Engineer: The target is a head-tail adaptor protein from Alcaligenaceae: MSLRTPQTIIPRLPGQYIGGRWQDGADGDPITIQASVQPASSGDYDQMKAEQPGRRVERMVRIYTDVRLTAAGEDNTNGDSLVWEGERYLVVAVSPWRSTALKHYRYLAVRTALP

The starting binder is an antibody Fv: VH: QVQLPESGPRLVKPSETLSLTCSVSGESNIGLFTSITWIRQHPGKGLEWIGNIRGSGTTNYSPSLKTRLTISIDTSKNQFYLRLNSATAADTAVYYCARIFRSRNTYGNIYAYLDVWGQGTTVTVSS VL: DIVMTQSPLSLPVTPGEPASISCRSSQSLLNSNGLNLLDWYLQKPGQSPQLLIYLASKRFSGVPDRFSGSGSGTYFTLKISRVEAEDVGVYYCMQNLQLPHTFGQGTKVEIK

Structure prediction before any mutation:
């Protein structure tokens, strides 16, 4: 288990209907959380292919934190992003990771083009 | 370690513009995403919130100062600026800049506080 | 504007004894997510303010555990279980629920 360090998250604000049309939310103010970030394993890539086969994935990271993040939908909407090593990663999957300590979350995040 | 030294003229004549700079330095992970609050403290008095600015340039101003106040950023220099037009003696105070730290808890709720403060700069408005 | 009222405004203490400061807001500081958006700051003599407590009860990093915050809604308390000489200064509560953010008047803690 990697040591947790300060990590920058850009929240995606909720979308809303305006005049009967859906408008995607914008980026919110950056926040800082304590998290461990590491390159995704081959098993993580296999899981992503199985669970979200329509998603193109060039690079993916695994995130451990006790902070709740929001995973994007299949159209890349409403998800939080991690800024890590100069790149933006969209959170796309979550599974609760449990231990004998506090509740923990495990996320998968995929590199995206900047907006 | 993040530091926020404030600078600017110590004496300002009435009706002139009070101008201050907050320079951000240290081990900030994302200097371009820094959000700053300006606070002032009148002689012998408590603290007064003046306004804030995000790294994006979005601002909020105290209603009592809004018509005279401009807060801005130069991202290439990591500097934040305060301009208060038409200064009066009532603007005599120590001016602080402070960093807004934002985070989120295990339930996803966002919270914020002022975790780093500059040393403060005294501005006197007098003939 | 939310008015923040502190009591007492002056608090002389003997080192080693407890101290308690109250802060009352003109409206509830509980946000829709159940968080109390009330922070405590200390301004030591000749220094800038420093954060002690956030979200009414959470100690900021490096703050000694003799400091504790409590309360909800409109009434909040900062307690120092055993005052030390370095704890002298002016304590401020601040609400960050609504703009403009507002501070209490301050409570000056000094050694008797």

Where do they meet?

Analyst: On target strands and loops around Asp29 to Thr32 and Asp66 to Arg68. Numbering runs sequentially along each chain, with binder residues marked heavy or light. Heavy Arg54 and Arg102 form salt bridges with target Asp29, and CDR-H3 supplies most contacts. All structures and binding changes here are computed predictions, not observations.

Engineer: The start is our reference. The first candidate changes heavy phenylalanine 33, which rests on target Pro30, to tyrosine. I claim it binds better. Agree or disagree?

Analyst: Disagree; predicted binding is worse. The change adds only a hydroxyl, but no reliable pose emerges to explain the loss.

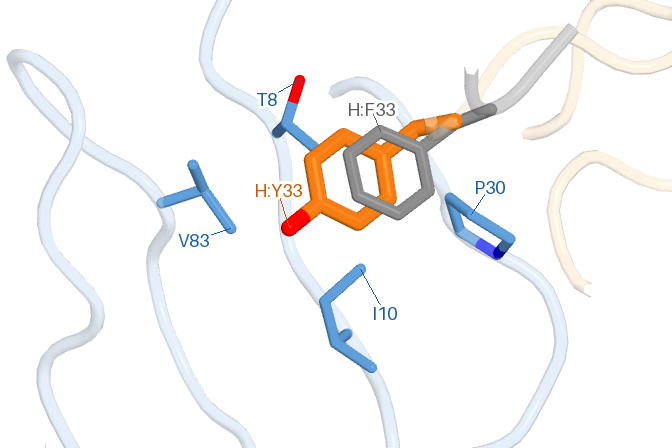
Heavy phenylalanine 33 to tyrosine near target Thr8, Ile10, Pro30 and Val83, with the old side chain gray, the new orange and the target blue. These views use one predicted model apiece and draw its polar contacts as dashes; some don't hold up in repeat predictions, and the text doesn't count them.

Engineer: What's the likely effect of heavy phenylalanine 33 to aspartate with heavy arginine 104 to asparagine? The arginine lies against target Ile31 and Val67 and pairs with Asp80.

Analyst: Likely a loss in predicted binding. The pose is uncertain, though giving up both an aromatic contact and a salt bridge could be costly.

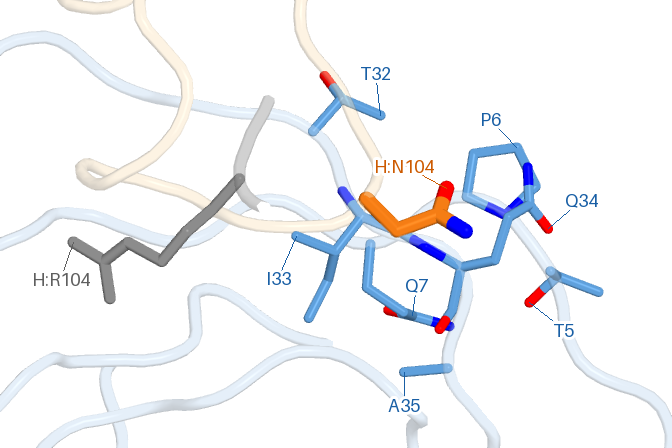
Heavy arginine 104 to asparagine, overlaid on the reference pose, near target Gln7, Thr32 and Ile33.

Engineer: Heavy glycine 108 grazes target Arg68. Rank its change to leucine against the reference.

Analyst: The reference is predicted to bind more strongly. The candidate has no dependable pose; perhaps the loop needs glycine's flexibility or small size.

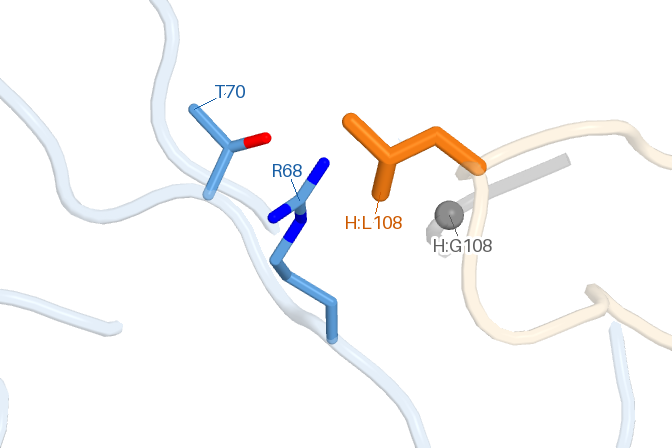
Heavy glycine 108 to leucine beside target Arg68 and Thr70.

Engineer: Take the same Pro30 and Asp80 partners, changing heavy phenylalanine 33 to valine and heavy arginine 104 to lysine. Does that bind more tightly?

Analyst: Yes, far more tightly in the prediction, and it becomes the reference. Heavy Val33 only brushes target Thr8 and Pro30, while heavy Lys104 keeps arginine's contacts. Heavy Asn105 gains a backbone hydrogen bond with target Arg68, and heavy Ile110 meets target Pro11. CDR-H3 may sit better, though neither change can take sole credit.

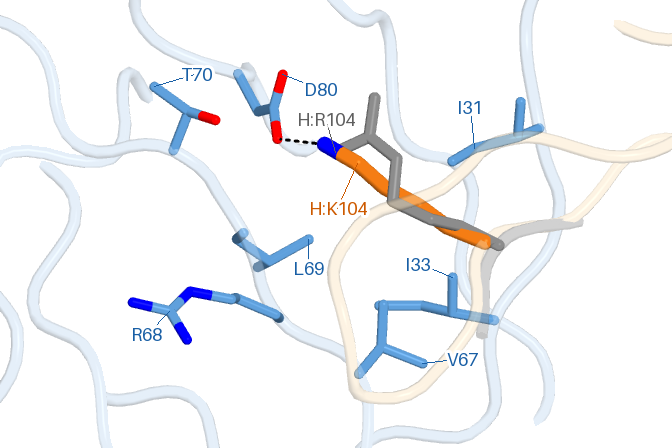
Heavy arginine 104 to lysine among target Ile31, Val67, Arg68 and Asp80.

Engineer: How would you describe the impact of heavy lysine 104 to arginine with heavy tyrosine 107 to glutamate? The lysine pairs with target Asp80; the tyrosine skims target Arg68 and Lys103.

Analyst: Strongly negative, the model predicts. Glutamate might seem suited to those positive neighbors, but no trustworthy pose appears, and the two effects can't be separated.

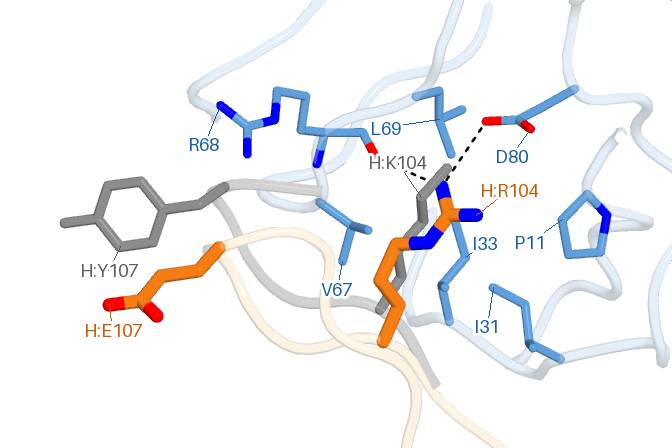
Heavy lysine 104 to arginine and tyrosine 107 to glutamate, with target Ile31, Arg68 and Asp80.

Engineer: Repeat those two and add heavy valine 33 to tyrosine, where valine brushes target Thr8 and Pro30. I say this beats the reference. Agree?

Analyst: Disagree; it is predicted to bind worse. Heavy Tyr33 covers target Thr8, Ile10, Pro30 and Val83, heavy Ile110 reaches target Ile31, and heavy Arg104 hydrogen-bonds to target Arg68's backbone. But heavy Asn105 loses its bond to Arg68, and heavy Thr106 loses its bonds to target Asp66 and Tyr105. Those losses may outweigh the gains.

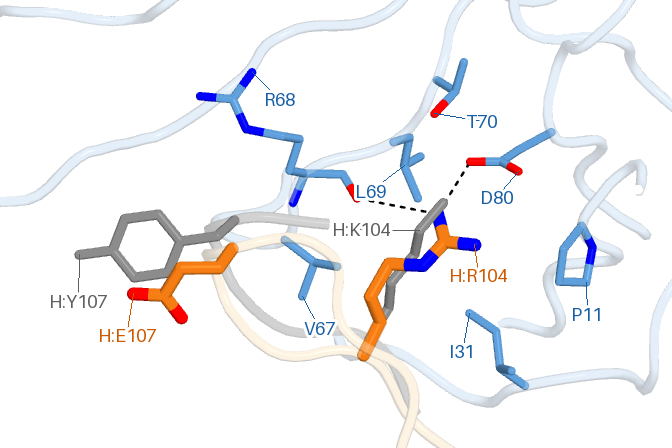
Heavy lysine 104 to arginine and tyrosine 107 to glutamate near target Val67, Arg68 and Asp80.

Engineer: What's the likely effect of just heavy valine 33 to tyrosine and heavy tyrosine 107 to glutamate, at those same light contacts?

Analyst: Likely a loss, as modelled. Heavy Tyr33 packs broadly again, but heavy Glu107 makes no salt bridge, and the hydrogen bonds to target Arg68 and Asp66 disappear. Glutamate, shared by these last three candidates, may unsettle the loop.

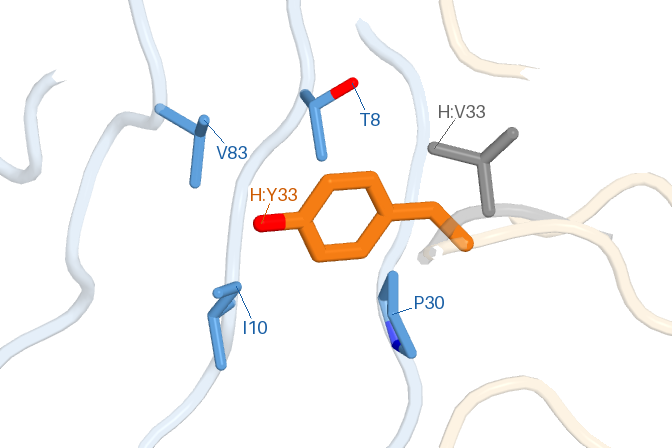
Heavy valine 33 to tyrosine against target Thr8, Ile10, Pro30 and Val83.

Engineer: Rank this against the reference: heavy glycine 31 to valine, valine 33 to tyrosine and serine 103 to threonine. The glycine has no steady contact, the valine little, and the serine hydrogen-bonds to target Thr32's backbone.

Analyst: The candidate appears stronger in the prediction and becomes the reference. Heavy Val31 still has no steady contact, heavy Thr103 keeps the bond, and heavy Tyr33 covers its largely nonpolar patch. Heavy Tyr107 now leans on and hydrogen-bonds to target Lys103. Both tyrosines plausibly contribute, but no change is isolated, and tyrosine 33 loses in other settings.

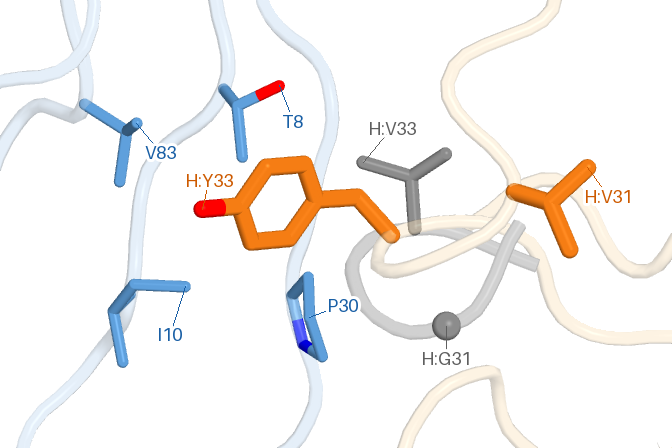
Heavy valine 33 to tyrosine and glycine 31 to valine, with target Thr8, Ile10, Pro30 and Val83.

Engineer: Now heavy lysine 104 to arginine alone, at target Ile31, Val67 and Asp80. Does it bind more tightly?

Analyst: No; predicted binding is weaker. Arginine keeps those contacts and bonds to target Arg68's backbone, while heavy Asn105 and Thr106 again lose their bonds to target Arg68, Asp66 and Tyr105. Its larger charged group probably displaces the neighboring loop, so equal charge doesn't mean equal fit.

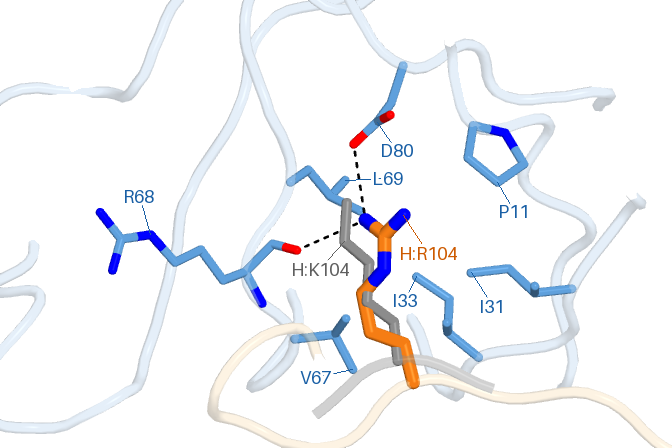
Heavy lysine 104 to arginine beside target Ile31, Val67, Arg68 and Asp80.

Engineer: What's the impact of heavy glycine 108 to arginine with heavy isoleucine 110 to threonine? The glycine grazes target Arg68; the isoleucine sits against target Pro11 and Ile31.

Analyst: Most likely very negative for predicted binding. No pose is convincing. Arginine could crowd or repel target Arg68, and threonine offers less nonpolar surface.

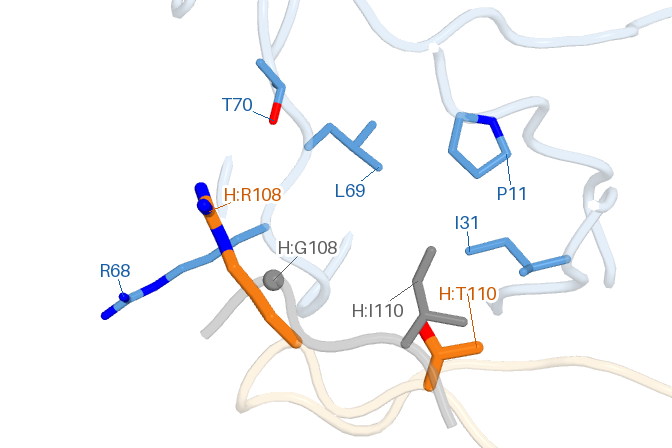
Heavy glycine 108 to arginine and isoleucine 110 to threonine near target Pro11, Ile31 and Arg68.

Engineer: Next come heavy tyrosine 33 to valine, asparagine 105 to tyrosine and isoleucine 110 to valine. The old residues touch the target's Pro30 patch, Arg68 backbone and Pro11, respectively. I claim better binding. Agree?

Analyst: Disagree; it is predicted to be far worse, with an unresolved pose. Two packing side chains shrink, which may matter, although an earlier reference accommodates valine 33.

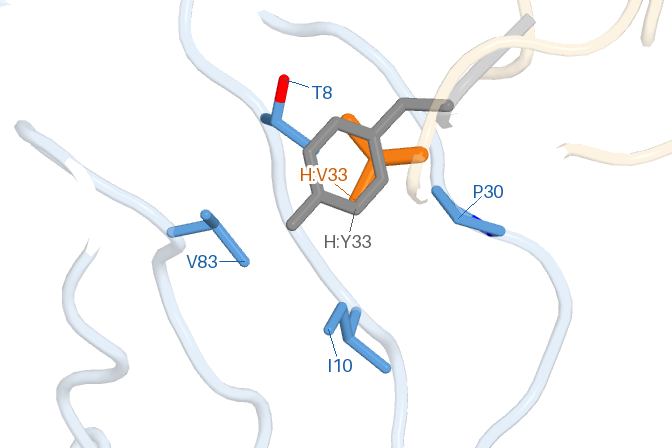
Heavy tyrosine 33 to valine facing target Thr8, Ile10, Pro30 and Val83.

Engineer: From those same contacts, what's the likely effect of heavy tyrosine 33 to serine with heavy asparagine 105 to methionine?

Analyst: Likely a large loss in modelled binding, without a firm pose. Serine can hardly cover that patch. Asparagine bonds through its backbone, but its side chain might help shape the loop.

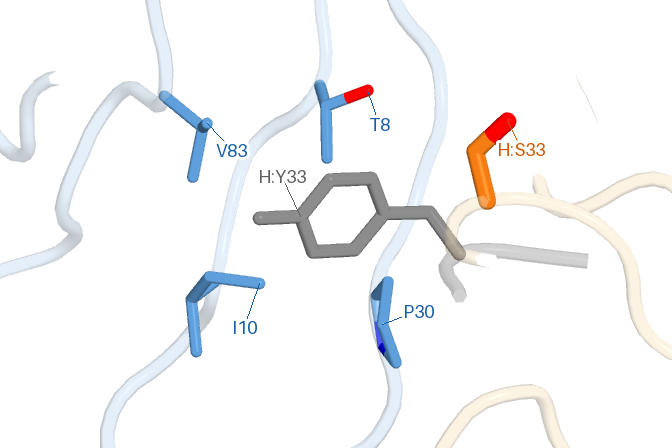
Heavy tyrosine 33 to serine, overlaid on the reference pose, near target Ile10, Pro30 and Val83.

Engineer: Rank heavy tyrosine 33 to phenylalanine with heavy arginine 102 to tyrosine. Beside the Pro30 patch, that arginine pairs with target Asp29, lies on Ile31 and bonds backbone to backbone with Thr32.

Analyst: The reference is predicted to bind far more strongly. The candidate's placement is unclear. Phenylalanine keeps the ring, so I suspect the lost charge, without proof.

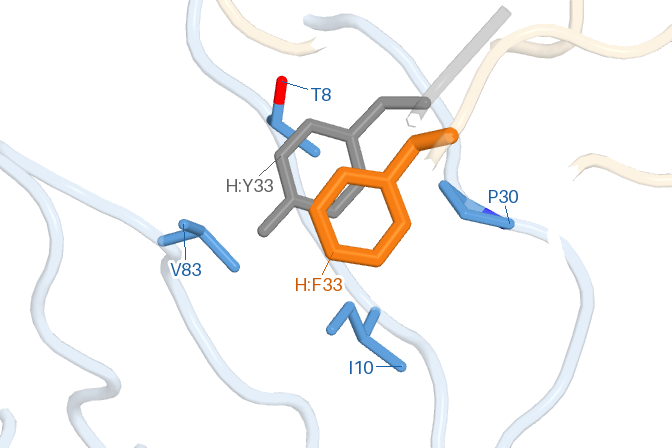
Heavy tyrosine 33 to phenylalanine by target Thr8, Ile10, Pro30 and Val83.

Engineer: Heavy threonine 106 touches target Lys103 and hydrogen-bonds with target Asp66 and Tyr105. Does changing it to serine tighten binding?

Analyst: Yes, it is predicted to bind more tightly and becomes the reference. Serine keeps the Lys103 and Tyr105 contacts but drops the Asp66 bond, so contacts don't explain the gain. Removing a methyl might ease strain, and that bond looks dispensable.

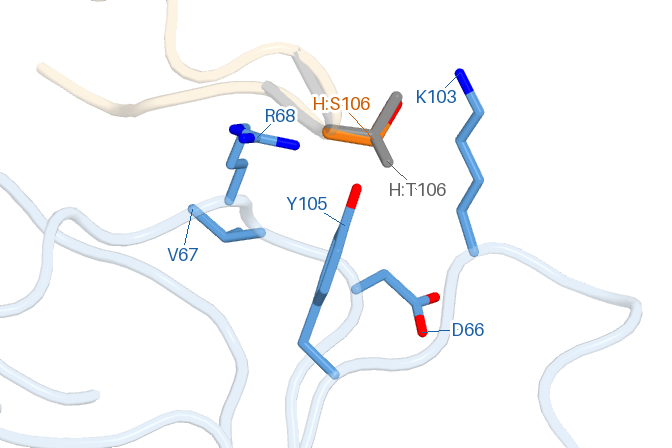
Heavy threonine 106 to serine near target Asp66, Lys103 and Tyr105.

Engineer: Describe the impact of heavy phenylalanine 101 to leucine, arginine 102 to proline and serine 106 to arginine. The old residues contact target Thr32, Asp29 and Lys103, respectively.

Analyst: Severely negative, the prediction suggests, with no settled pose. Proline lacks both the charge and a backbone NH, and the new arginine could repel target Lys103.

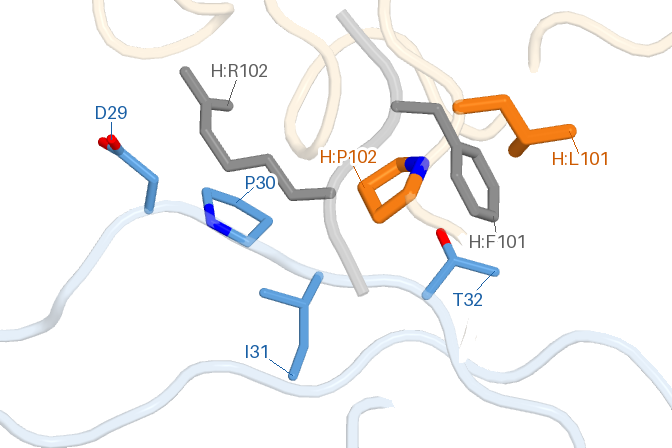
Heavy arginine 102 to proline and phenylalanine 101 to leucine, overlaid on the reference pose, along target Asp29 to Thr32.

Engineer: Consider heavy arginine 102 to tryptophan and heavy glycine 108 to tyrosine, at the target Asp29 and Arg68 contacts. My claim is better binding. Agree?

Analyst: Disagree; predicted binding is far worse, and the pose is doubtful. Losing the salt bridge and adding bulk at the glycine could each hurt.

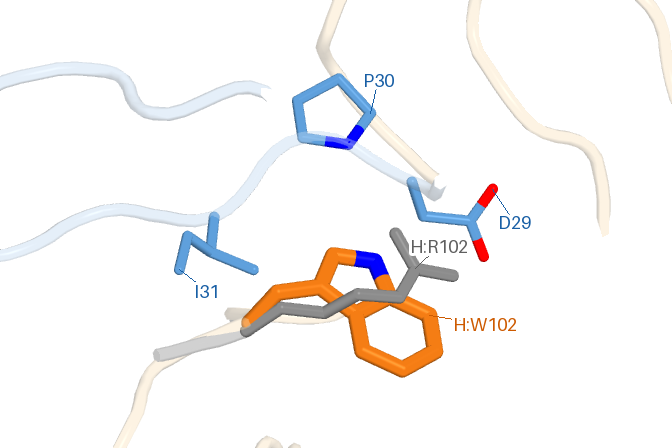
Heavy arginine 102 to tryptophan, overlaid on the reference pose, near target Asp29, Pro30 and Ile31.

Engineer: Which design is best overall?

Analyst: The one carrying heavy Val31, Tyr33, Thr103, Lys104 and Ser106, with the light chain unchanged. It has a confidently modelled interface and far better predicted binding than the start: VH: QVQLPESGPRLVKPSETLSLTCSVSGESNIVLYTSITWIRQHPGKGLEWIGNIRGSGTTNYSPSLKTRLTISIDTSKNQFYLRLNSATAADTAVYYCARIFRTKNSYGNIYAYLDVWGQGTTVTVSS VL: DIVMTQSPLSLPVTPGEPASISCRSSQSLLNSNGLNLLDWYLQKPGQSPQLLIYLASKRFSGVPDRFSGSGSGTYFTLKISRVEAEDVGVYYCMQNLQLPHTFGQGTKVEIK

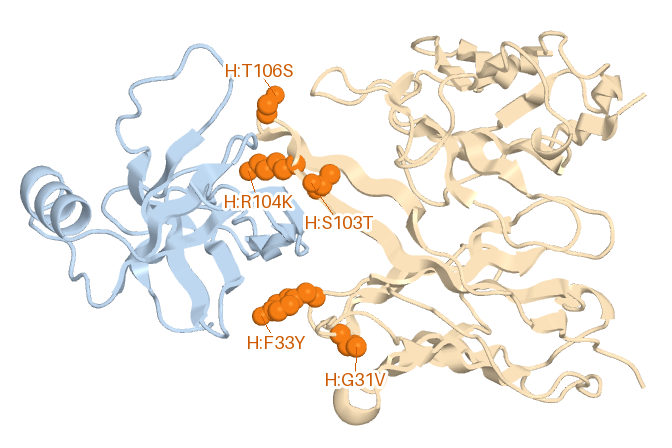
The final complex, with the target pale blue, the binder pale orange and side chains differing from the start as orange spheres.

Engineer: So what does this target want?

Analyst: The predictions favor positive side chains at its aspartates: heavy Arg54 and Arg102 at Asp29, and lysine rather than arginine at heavy 104 for Asp80. They favor CDR-H3 hydrogen bonds involving backbone atoms, from heavy Arg102 and Thr103 to target Thr32, heavy Asn105 to target Arg68, and small heavy Ser106 to target Tyr105.

Around these, the preferred packing puts heavy Tyr33 on the target's Pro30 patch, heavy Phe101 on Thr32, heavy Tyr107 on Lys103, and heavy Ile110 on Pro11 and Ile31. They disfavor bulk at heavy 108, glutamate at heavy 107 and replacing heavy Arg102, though the last two rest only on combined changes. Above all, they disfavor gaining a contact at the expense of the loop's bond to target Arg68's backbone from heavy Asn105.